Nanobody design against an NtrC family response regulator

A glutamate sits on a helix among leucines and alanines, a negative charge in a largely nonpolar patch. It belongs to the target, a DNA-binding NtrC family response regulator from Amaricoccus, possibly represented here by a single domain. Every structure and outcome below is a computed view of the interface, not a laboratory measurement.

Target sequence: MKTSLTSLEDILLLEDDALISLDTEDMLLSLGAGRVHVAHSLDEAEGIIARQKLDAAVLDLVIGAARSEDLARRLVEQSMPVIFASGYGDVGAIAEGLEHVPTVRKPYSAQALEAALAAAFSGYKMN

Starting nanobody: DVQLVESGGGLVQPGGSLRLSCAASESIFSLKVMAWYRQGPGEQRELVAVIFSLGATNYADSVKGRFTISRDNAKNMVYLLMSNLRPEDTAVYYCNRLGREPWGQGTQVTVSS

Structure prediction before any mutation:
Amino acid sequence: MKTSLTSLEDILLLEDDALISLDTEDMLLSLGAGRVHVAHSLDEAEGIIARQKLDAAVLDLVIGAARSEDLARRLVEQSMPVIFASGYGDVGAIAEGLEHVPTVRKPYSAQALEAALAAAFSGYKMN
Amino acid sequence: DVQLVESGGGLVQPGGSLRLSCAASESIFSLKVMAWYRQGPGEQRELVAVIFSLGATNYADSVKGRFTISRDNAKNMVYLLMSNLRPEDTAVYYCNRLGREPWGQGTQVTVSS
């Protein structure tokens, strides 16, 4: 069943650093998120996705030794708003089909995160 | 509970303009992200425009360039300025905290000659 994403109630945050994830969670809540589901690894993110309807995702581009692009592609194909967070050394070619995904460079401000979230929204219909 | 009251709708000719207003019962800072949705006859409710607390905005493709969302934190108000209205803009318009309950009753906009 295809789900239309029209809210900011449940956001997936993929970030392996516990302190960064706490700071980013607080920032997302202050920007309007209803609830933030924090994953510290791709495996945790998959578990959350399997159990929880999500409205948007903020994905660390490089998490540990892995990249999040395969996960991002699946979420984008489901019409979920996605943004990437990247570190300075993470500058690489963005995977095909993800060129439109907004990216914020770490460290990012609330303004930059808000702008990325706004850009990630597209016209959706509510069920 | 947040109470949202939409107003400013009405009957307008094609090409006309309207400004919709949304009064919120809580401080607009506590509302953070606000949006306008619309629902036409027999259609699903759709997102029209969104505005975040720091001013970032986005619009549905069908209204870009014609509609402008804005907020006035001092007055605890959110607005939708609609210009160059078309018959397909006919709908009940709702303001909302980006899909969160509760919804207001909305305000009817009818565009017809």

Numbering is sequential along each chain and follows no antibody scheme. The glutamate is target Glu114, and the binder's CDR2 loop lies against its helix. All mutations are in the binder. Each variant is built on the reference, the best design so far, and compared with it.

Binder Phe52 in CDR2 rests on target Glu114, Leu117, Ala118 and Phe121, while Thr57 grazes target Ala118. What does F52L/T57S do to binding? Predicted strength falls sharply, and no reliable placement emerges. Leucine may be unable to cover the surface that the flat ring does, though either mutation could contribute.

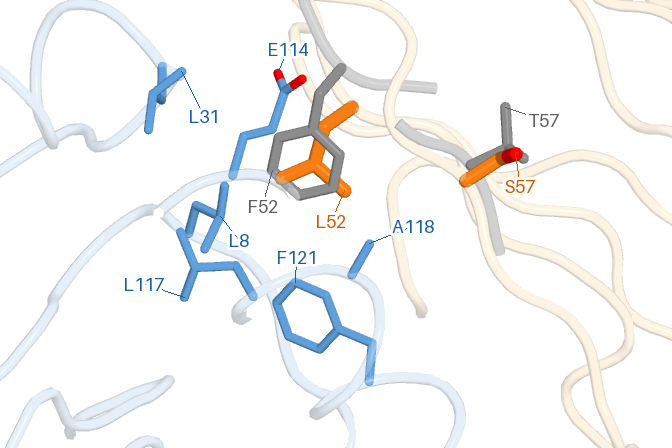
F52L/T57S near target Glu114, Leu117, Ala118 and Phe121, with old side chains gray, new ones orange and target residues blue. Only one of the repeated predictions is pictured each time, with dashes for its possible hydrogen bonds; a bond that most other predictions lack is treated as absent in the text.

Binder Gly55 in CDR2 hydrogen-bonds through its backbone to target Glu114, and Gly99 in CDR3 brushes target Thr6 and Ser7. Does G55P/G99K improve affinity? No, expected affinity drops steeply and the pose becomes uncertain. Proline has no backbone NH to donate, and lysine adds bulk close to the target, so both are plausible causes.

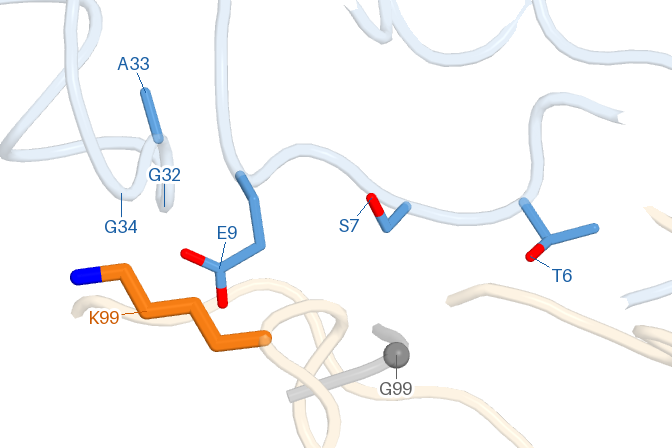
G99K, laid onto the reference pose, near target Thr6, Ser7 and Glu9.

Binder Leu31 in CDR1 has no lasting contact, while Asn58 in CDR2 touches target Ala118 and hydrogen-bonds to its backbone. Which binds more strongly, L31G/N58L or the reference? The variant is predicted to be stronger and becomes the reference. Leu58 lies against target Ala118, Phe121 and Ser122, and Gly31 skims target Ser30, Leu31 and Gly32. The pose shifts: binder Leu47 reaches target Met126, while binder Lys32 loses its contacts. Wider nonpolar contact may outweigh the lost hydrogen bonds, but neither mutation can be credited alone.

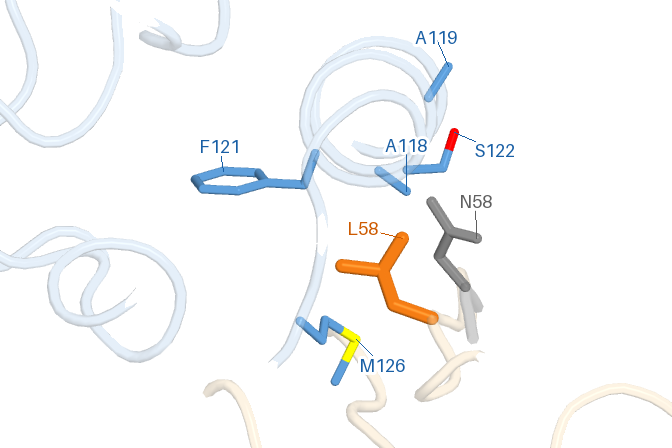
N58L beside target Ala118, Phe121 and Ser122.

Binder Leu58 now covers that helix end. In CDR3, Leu98 lies on target Ser7 and Leu8, and Arg100 forms a salt bridge with target Glu9. Is L58Y/L98Q/R100K likely to strengthen binding? No, it probably weakens it. Lys100 keeps the bridge, but Tyr58 contacts target Phe121 and Lys125 in place of Ala118 and Ser122, Gln98 makes only glancing contacts, and binder Leu47 leaves target Met126. Looser nonpolar packing is a reasonable explanation.

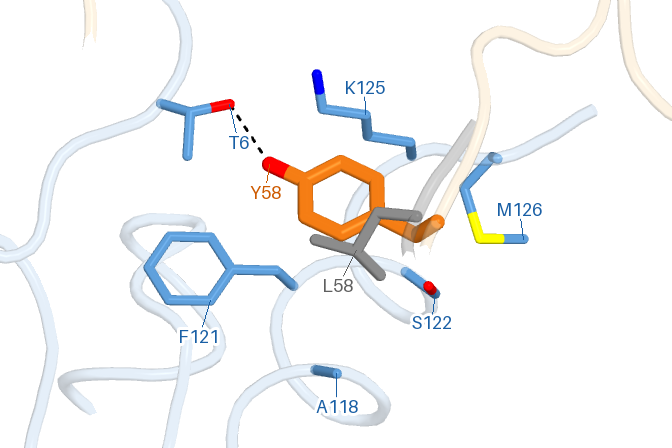
L58Y near target Ala118, Phe121, Ser122 and Lys125.

In the shifted pose, binder Phe52 sits on target Glu114 and Ala118. How does F52I affect binding? Predicted strength decreases greatly, leaving no dependable pose. This mutation stands alone, so being hydrophobic is evidently not enough here. The ring's size and shape probably matter.

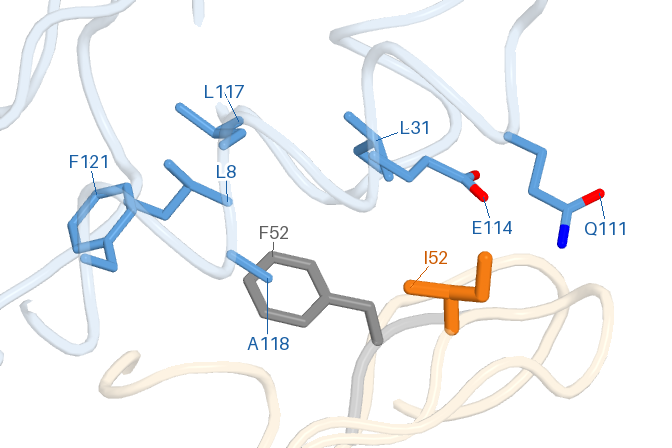
F52I near target Glu114, Leu117, Ala118 and Phe121.

Binder Ala56 in CDR2 touches target Glu114 and bonds to it through the backbone. Would A56S raise affinity? No, computed affinity holds steady, and the reference stays. Serine keeps both contacts and adds a hydrogen bond to the glutamate. That bond may merely replace those the two groups would make with water.

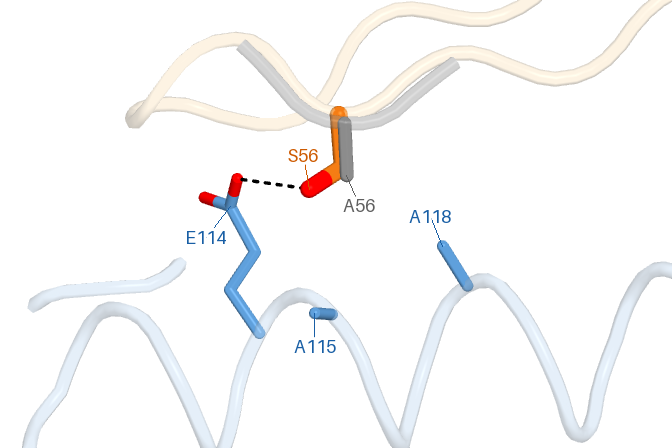
A56S beside target Glu114, Ala115 and Ala118.

Binder Val33 in CDR1 lightly touches target Leu8 and Leu31. How does V33R rank against the reference? The reference is predicted to bind more strongly. Arg33 meets target Leu8 and hydrogen-bonds to the backbone of target Thr6, but binder Leu98 loses target Ser7 and the Arg100 salt bridge disappears. The long side chain seems to gain its contacts at CDR3's expense.

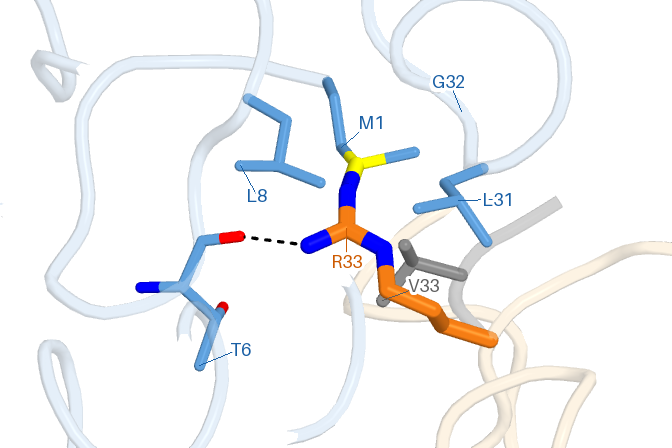
V33R near target Thr6, Leu8 and Leu31.

Binder Ser53 in CDR2 makes a backbone hydrogen bond to target Glu114. Is S53E likely to tighten binding? No, it is probably neutral and is not kept. The backbone bond survives, and binder Val50 gains contact with target Leu5. The flexible glutamate can perhaps hold its charge away from the target's.

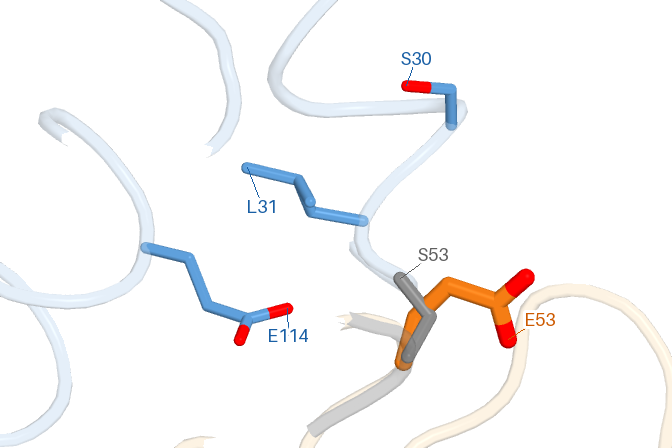
S53E near target Ser30, Leu31 and Glu114.

Binder Leu54 in CDR2 nestles among target Leu31, Ala110, Gln111 and Glu114, also bonding to Glu114 through its backbone. Leu58 covers target Ala118, Phe121 and Ser122. What is the impact of L54F/L58Y? Expected binding weakens drastically, with no trustworthy pose. The rings may be too bulky for these sites, although their effects cannot be separated.

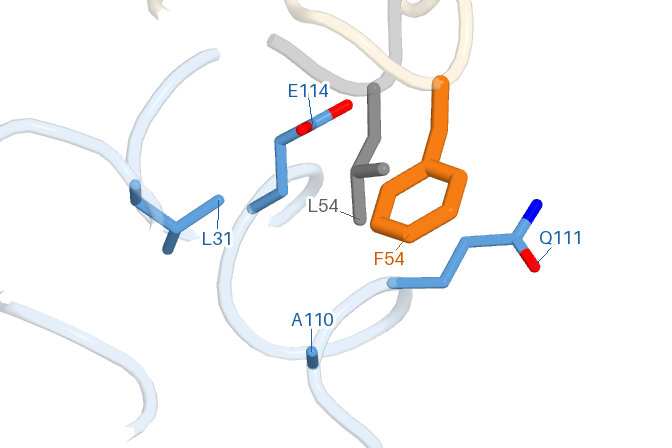
L54F among target Leu31, Ala110, Gln111 and Glu114.

Back at binder Ser53, with its backbone bond to target Glu114, does S53D improve affinity? No, predicted affinity drops. The bond remains, so the contacts do not explain the loss. Aspartate, shorter than the tolerated glutamate, may hold its charge too close to the target's carboxylate.

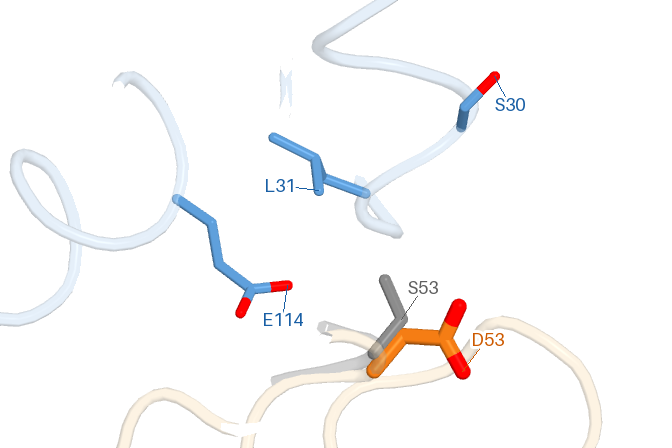
S53D near target Ser30, Leu31 and Glu114.

Binder Ser53 and Leu54 both bond to target Glu114, Leu54 fills the hollow beside target Leu31, and Leu58 lies on the helix end. Which is stronger, S53A/L54I/L58Y or the reference? The reference, by a wide predicted margin, and the variant finds no convincing placement. Isoleucine branches nearer the backbone than leucine and might distort the loop, but its companions could equally be responsible.

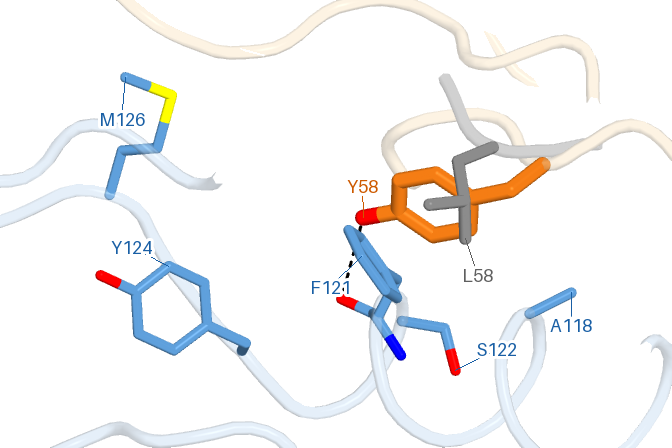
L58Y near target Ala118, Phe121, Ser122 and Met126.

Binder Leu98 rests against target Ser7 and Leu8. Is L98Y likely to strengthen binding? No, it probably weakens it a great deal. Tyrosine still contacts both residues and adds target Thr6, so the contacts offer no explanation. A large, rigid ring may fit this loop poorly.

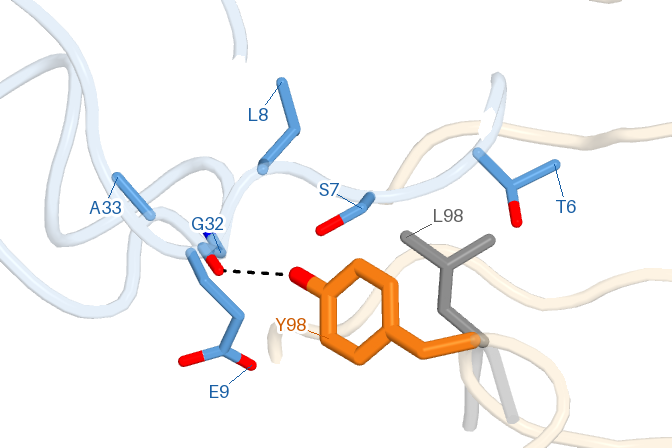
L98Y beside target Thr6, Ser7 and Leu8.

Binder Phe52 lies on target Glu114 and Ala118, and Arg100 pairs with target Glu9. What effect does F52H/R100Y have? Modelled binding strength plunges, and the pose is unresolved. Histidine offers a smaller, more polar ring, while tyrosine cannot form the salt bridge. The earlier isoleucine result makes position 52 a suspect without settling the matter.

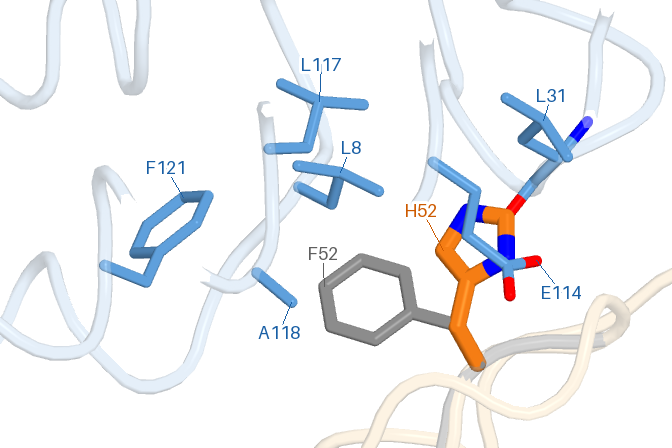
F52H, laid onto the reference pose, near target Glu114, Ala118 and Phe121.

Binder Ile28 in CDR1 makes no consistent contact, Ser53 bonds to target Glu114, and Arg100 bridges to target Glu9. Does I28L/S53V/R100G improve affinity? Yes, predicted affinity improves greatly, and this becomes the reference. Val53 keeps the backbone bond and adds contact with target Leu31, while neither Leu28 nor Gly100 engages the target steadily. The new nonpolar contact is an appealing explanation, though it is not isolated. The salt bridge appears dispensable in this combination.

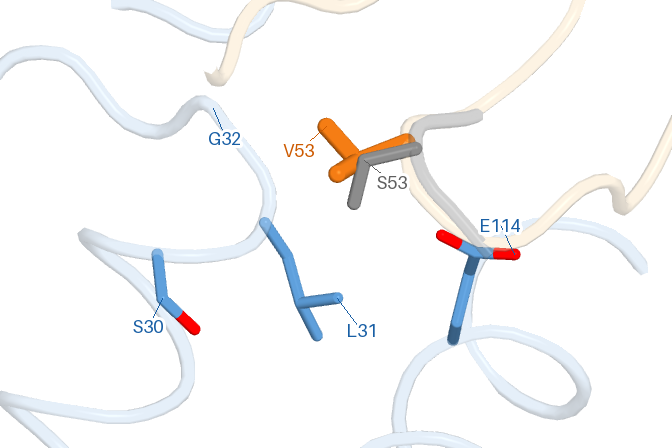
S53V near target Ser30, Leu31 and Glu114.

In this reference, binder Gly31 skims target Ser30, Leu31 and Gly32, Val50 in CDR2 touches target Leu5, and Leu58 covers target Ala118 and Ser122. How does G31N/V50Y/L58Y compare? The reference is predicted to be much stronger. Asn31 meets target Ser30 and binder Phe52 gains target Leu117, but Tyr50 and Tyr58 only graze target Phe121 and Ser122, respectively. Two bulky rings seem to have traded snug contacts for marginal ones.

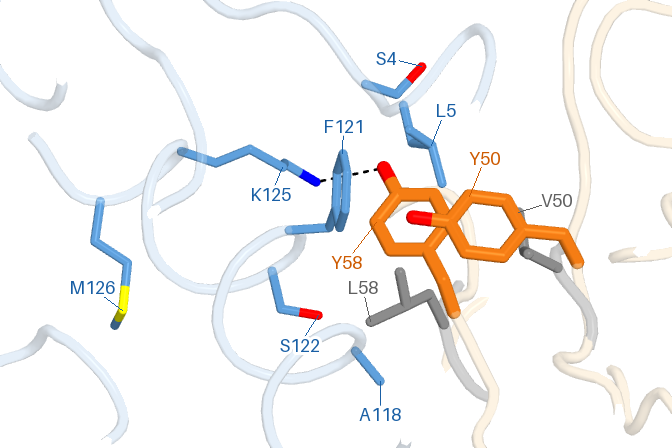
L58Y and V50Y near target Leu5, Ala118, Phe121 and Ser122.

Binder Ser30 in CDR1 has no regular partner on the target. Is S30K likely to strengthen binding? No, it is probably neutral, and the reference stands. Lysine finds no partner either, presumably because this position faces solvent.

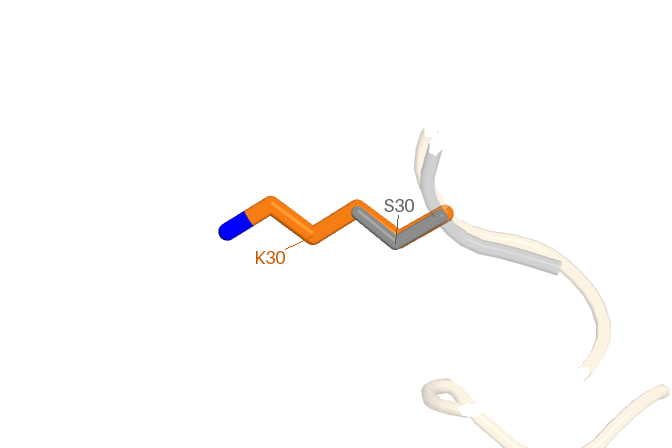
S30K, with no target residue close enough to be drawn.

Binder Ala56 still touches target Glu114 and bonds to it through the backbone. What does A56Q do to binding? Predicted strength increases, and the variant becomes the reference. Gln56 preserves those contacts and extends over target Ala115 and Ala118. Since serine's extra hydrogen bond made no difference earlier, the gain probably comes from covering more of the helix.

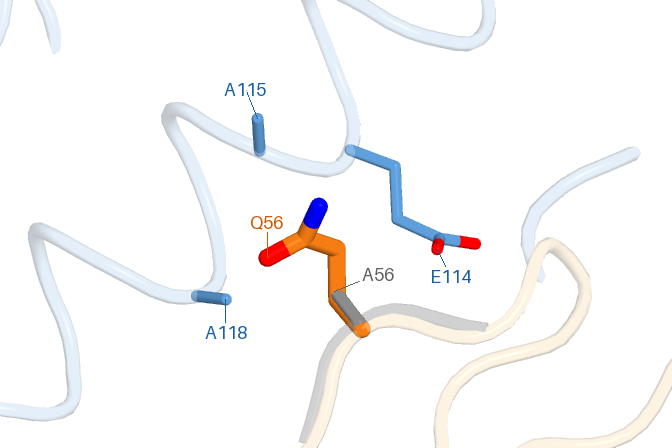
A56Q beside target Glu114, Ala115 and Ala118.

Binder Phe52 remains on target Glu114 and Ala118, with Leu54 among target Leu31, Ala110, Gln111 and Glu114. Would F52Y/L54K improve affinity? No, expected affinity falls steeply and no credible pose remains. Burying either a hydroxyl or a positive charge could be costly, even with a glutamate nearby.

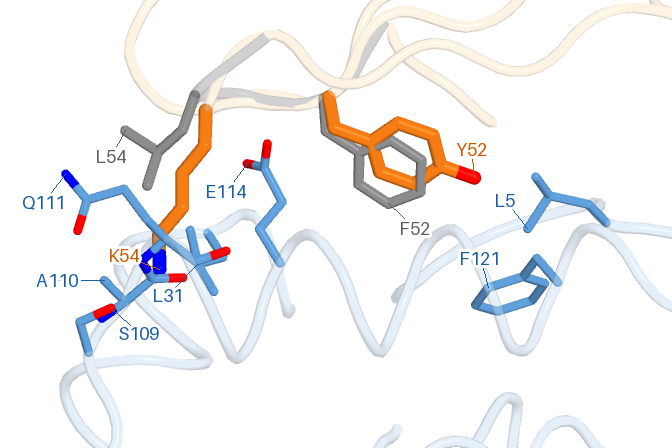
F52Y/L54K, laid onto the reference pose, near target Leu31, Ala110, Glu114 and Phe121.

Binder Leu58 lies on target Ala118 and Ser122. Which binds more strongly, L58T or the reference? The prediction favors the reference. Thr58 touches target Ala118 and Phe121, binder Leu47 and Val50 also meet Phe121, and binder Phe52 gains target Leu117. However, binder Leu47 and Leu98 both lose target Leu5, and Leu47 loses its backbone hydrogen bond to target Asn127. The shorter side chain may let the binder settle toward the helix and away from the target's two ends.

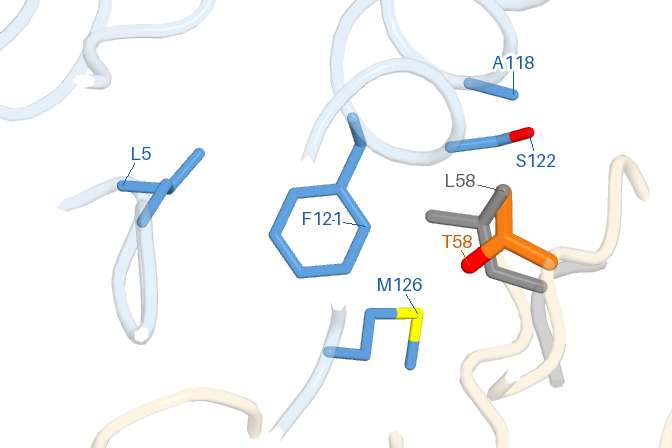
L58T near target Leu5, Ala118, Phe121 and Ser122.

The best design overall is the A56Q variant, which carries I28L/L31G/S53V/A56Q/N58L/R100G. It is predicted to bind far more strongly than the starting nanobody, with a confidently modelled interface.

Final sequence: DVQLVESGGGLVQPGGSLRLSCAASESLFSGKVMAWYRQGPGEQRELVAVIFVLGQTLYADSVKGRFTISRDNAKNMVYLLMSNLRPEDTAVYYCNRLGGEPWGQGTQVTVSS

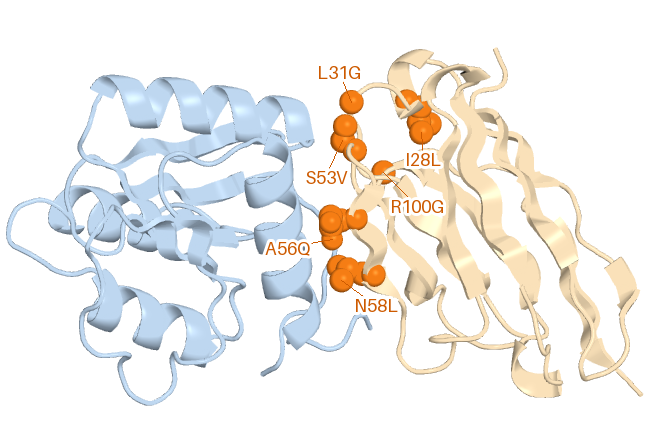
The whole final complex, with the target pale blue, the binder pale orange and side chains that differ from the start as orange spheres.

The predictions favor a binder that holds target Glu114 with backbone hydrogen bonds from positions 53 to 56 and surrounds it with well-fitted, mostly nonpolar side chains. They favor phenylalanine at 52 over target Glu114 and Ala118, and leucine at 54 between target Leu31 and the helix. Every variant altering either fares far worse, although only F52I is tested alone. Valine at 53 reaches target Leu31, glycine stays at 55, glutamine at 56 spreads along the helix, and leucine at 58 covers target Ala118 and Ser122.

A second set of contacts holds the target's ends. Binder framework Leu47 touches target Leu5 and Met126 and bonds to Asn127, binder Leu98 lies along target Leu5 to Ser7, and binder Gly99 pairs backbone to backbone with target Thr6.

The predictions disfavor arginine at 33, isoleucine at 52, aspartate at 53, threonine at 58 and tyrosine at 98. Proline at 55 and tyrosine at 58 appear only in losing combinations and deserve caution. On this surface, shape and coverage appear to count for more than an extra hydrogen bond or salt bridge.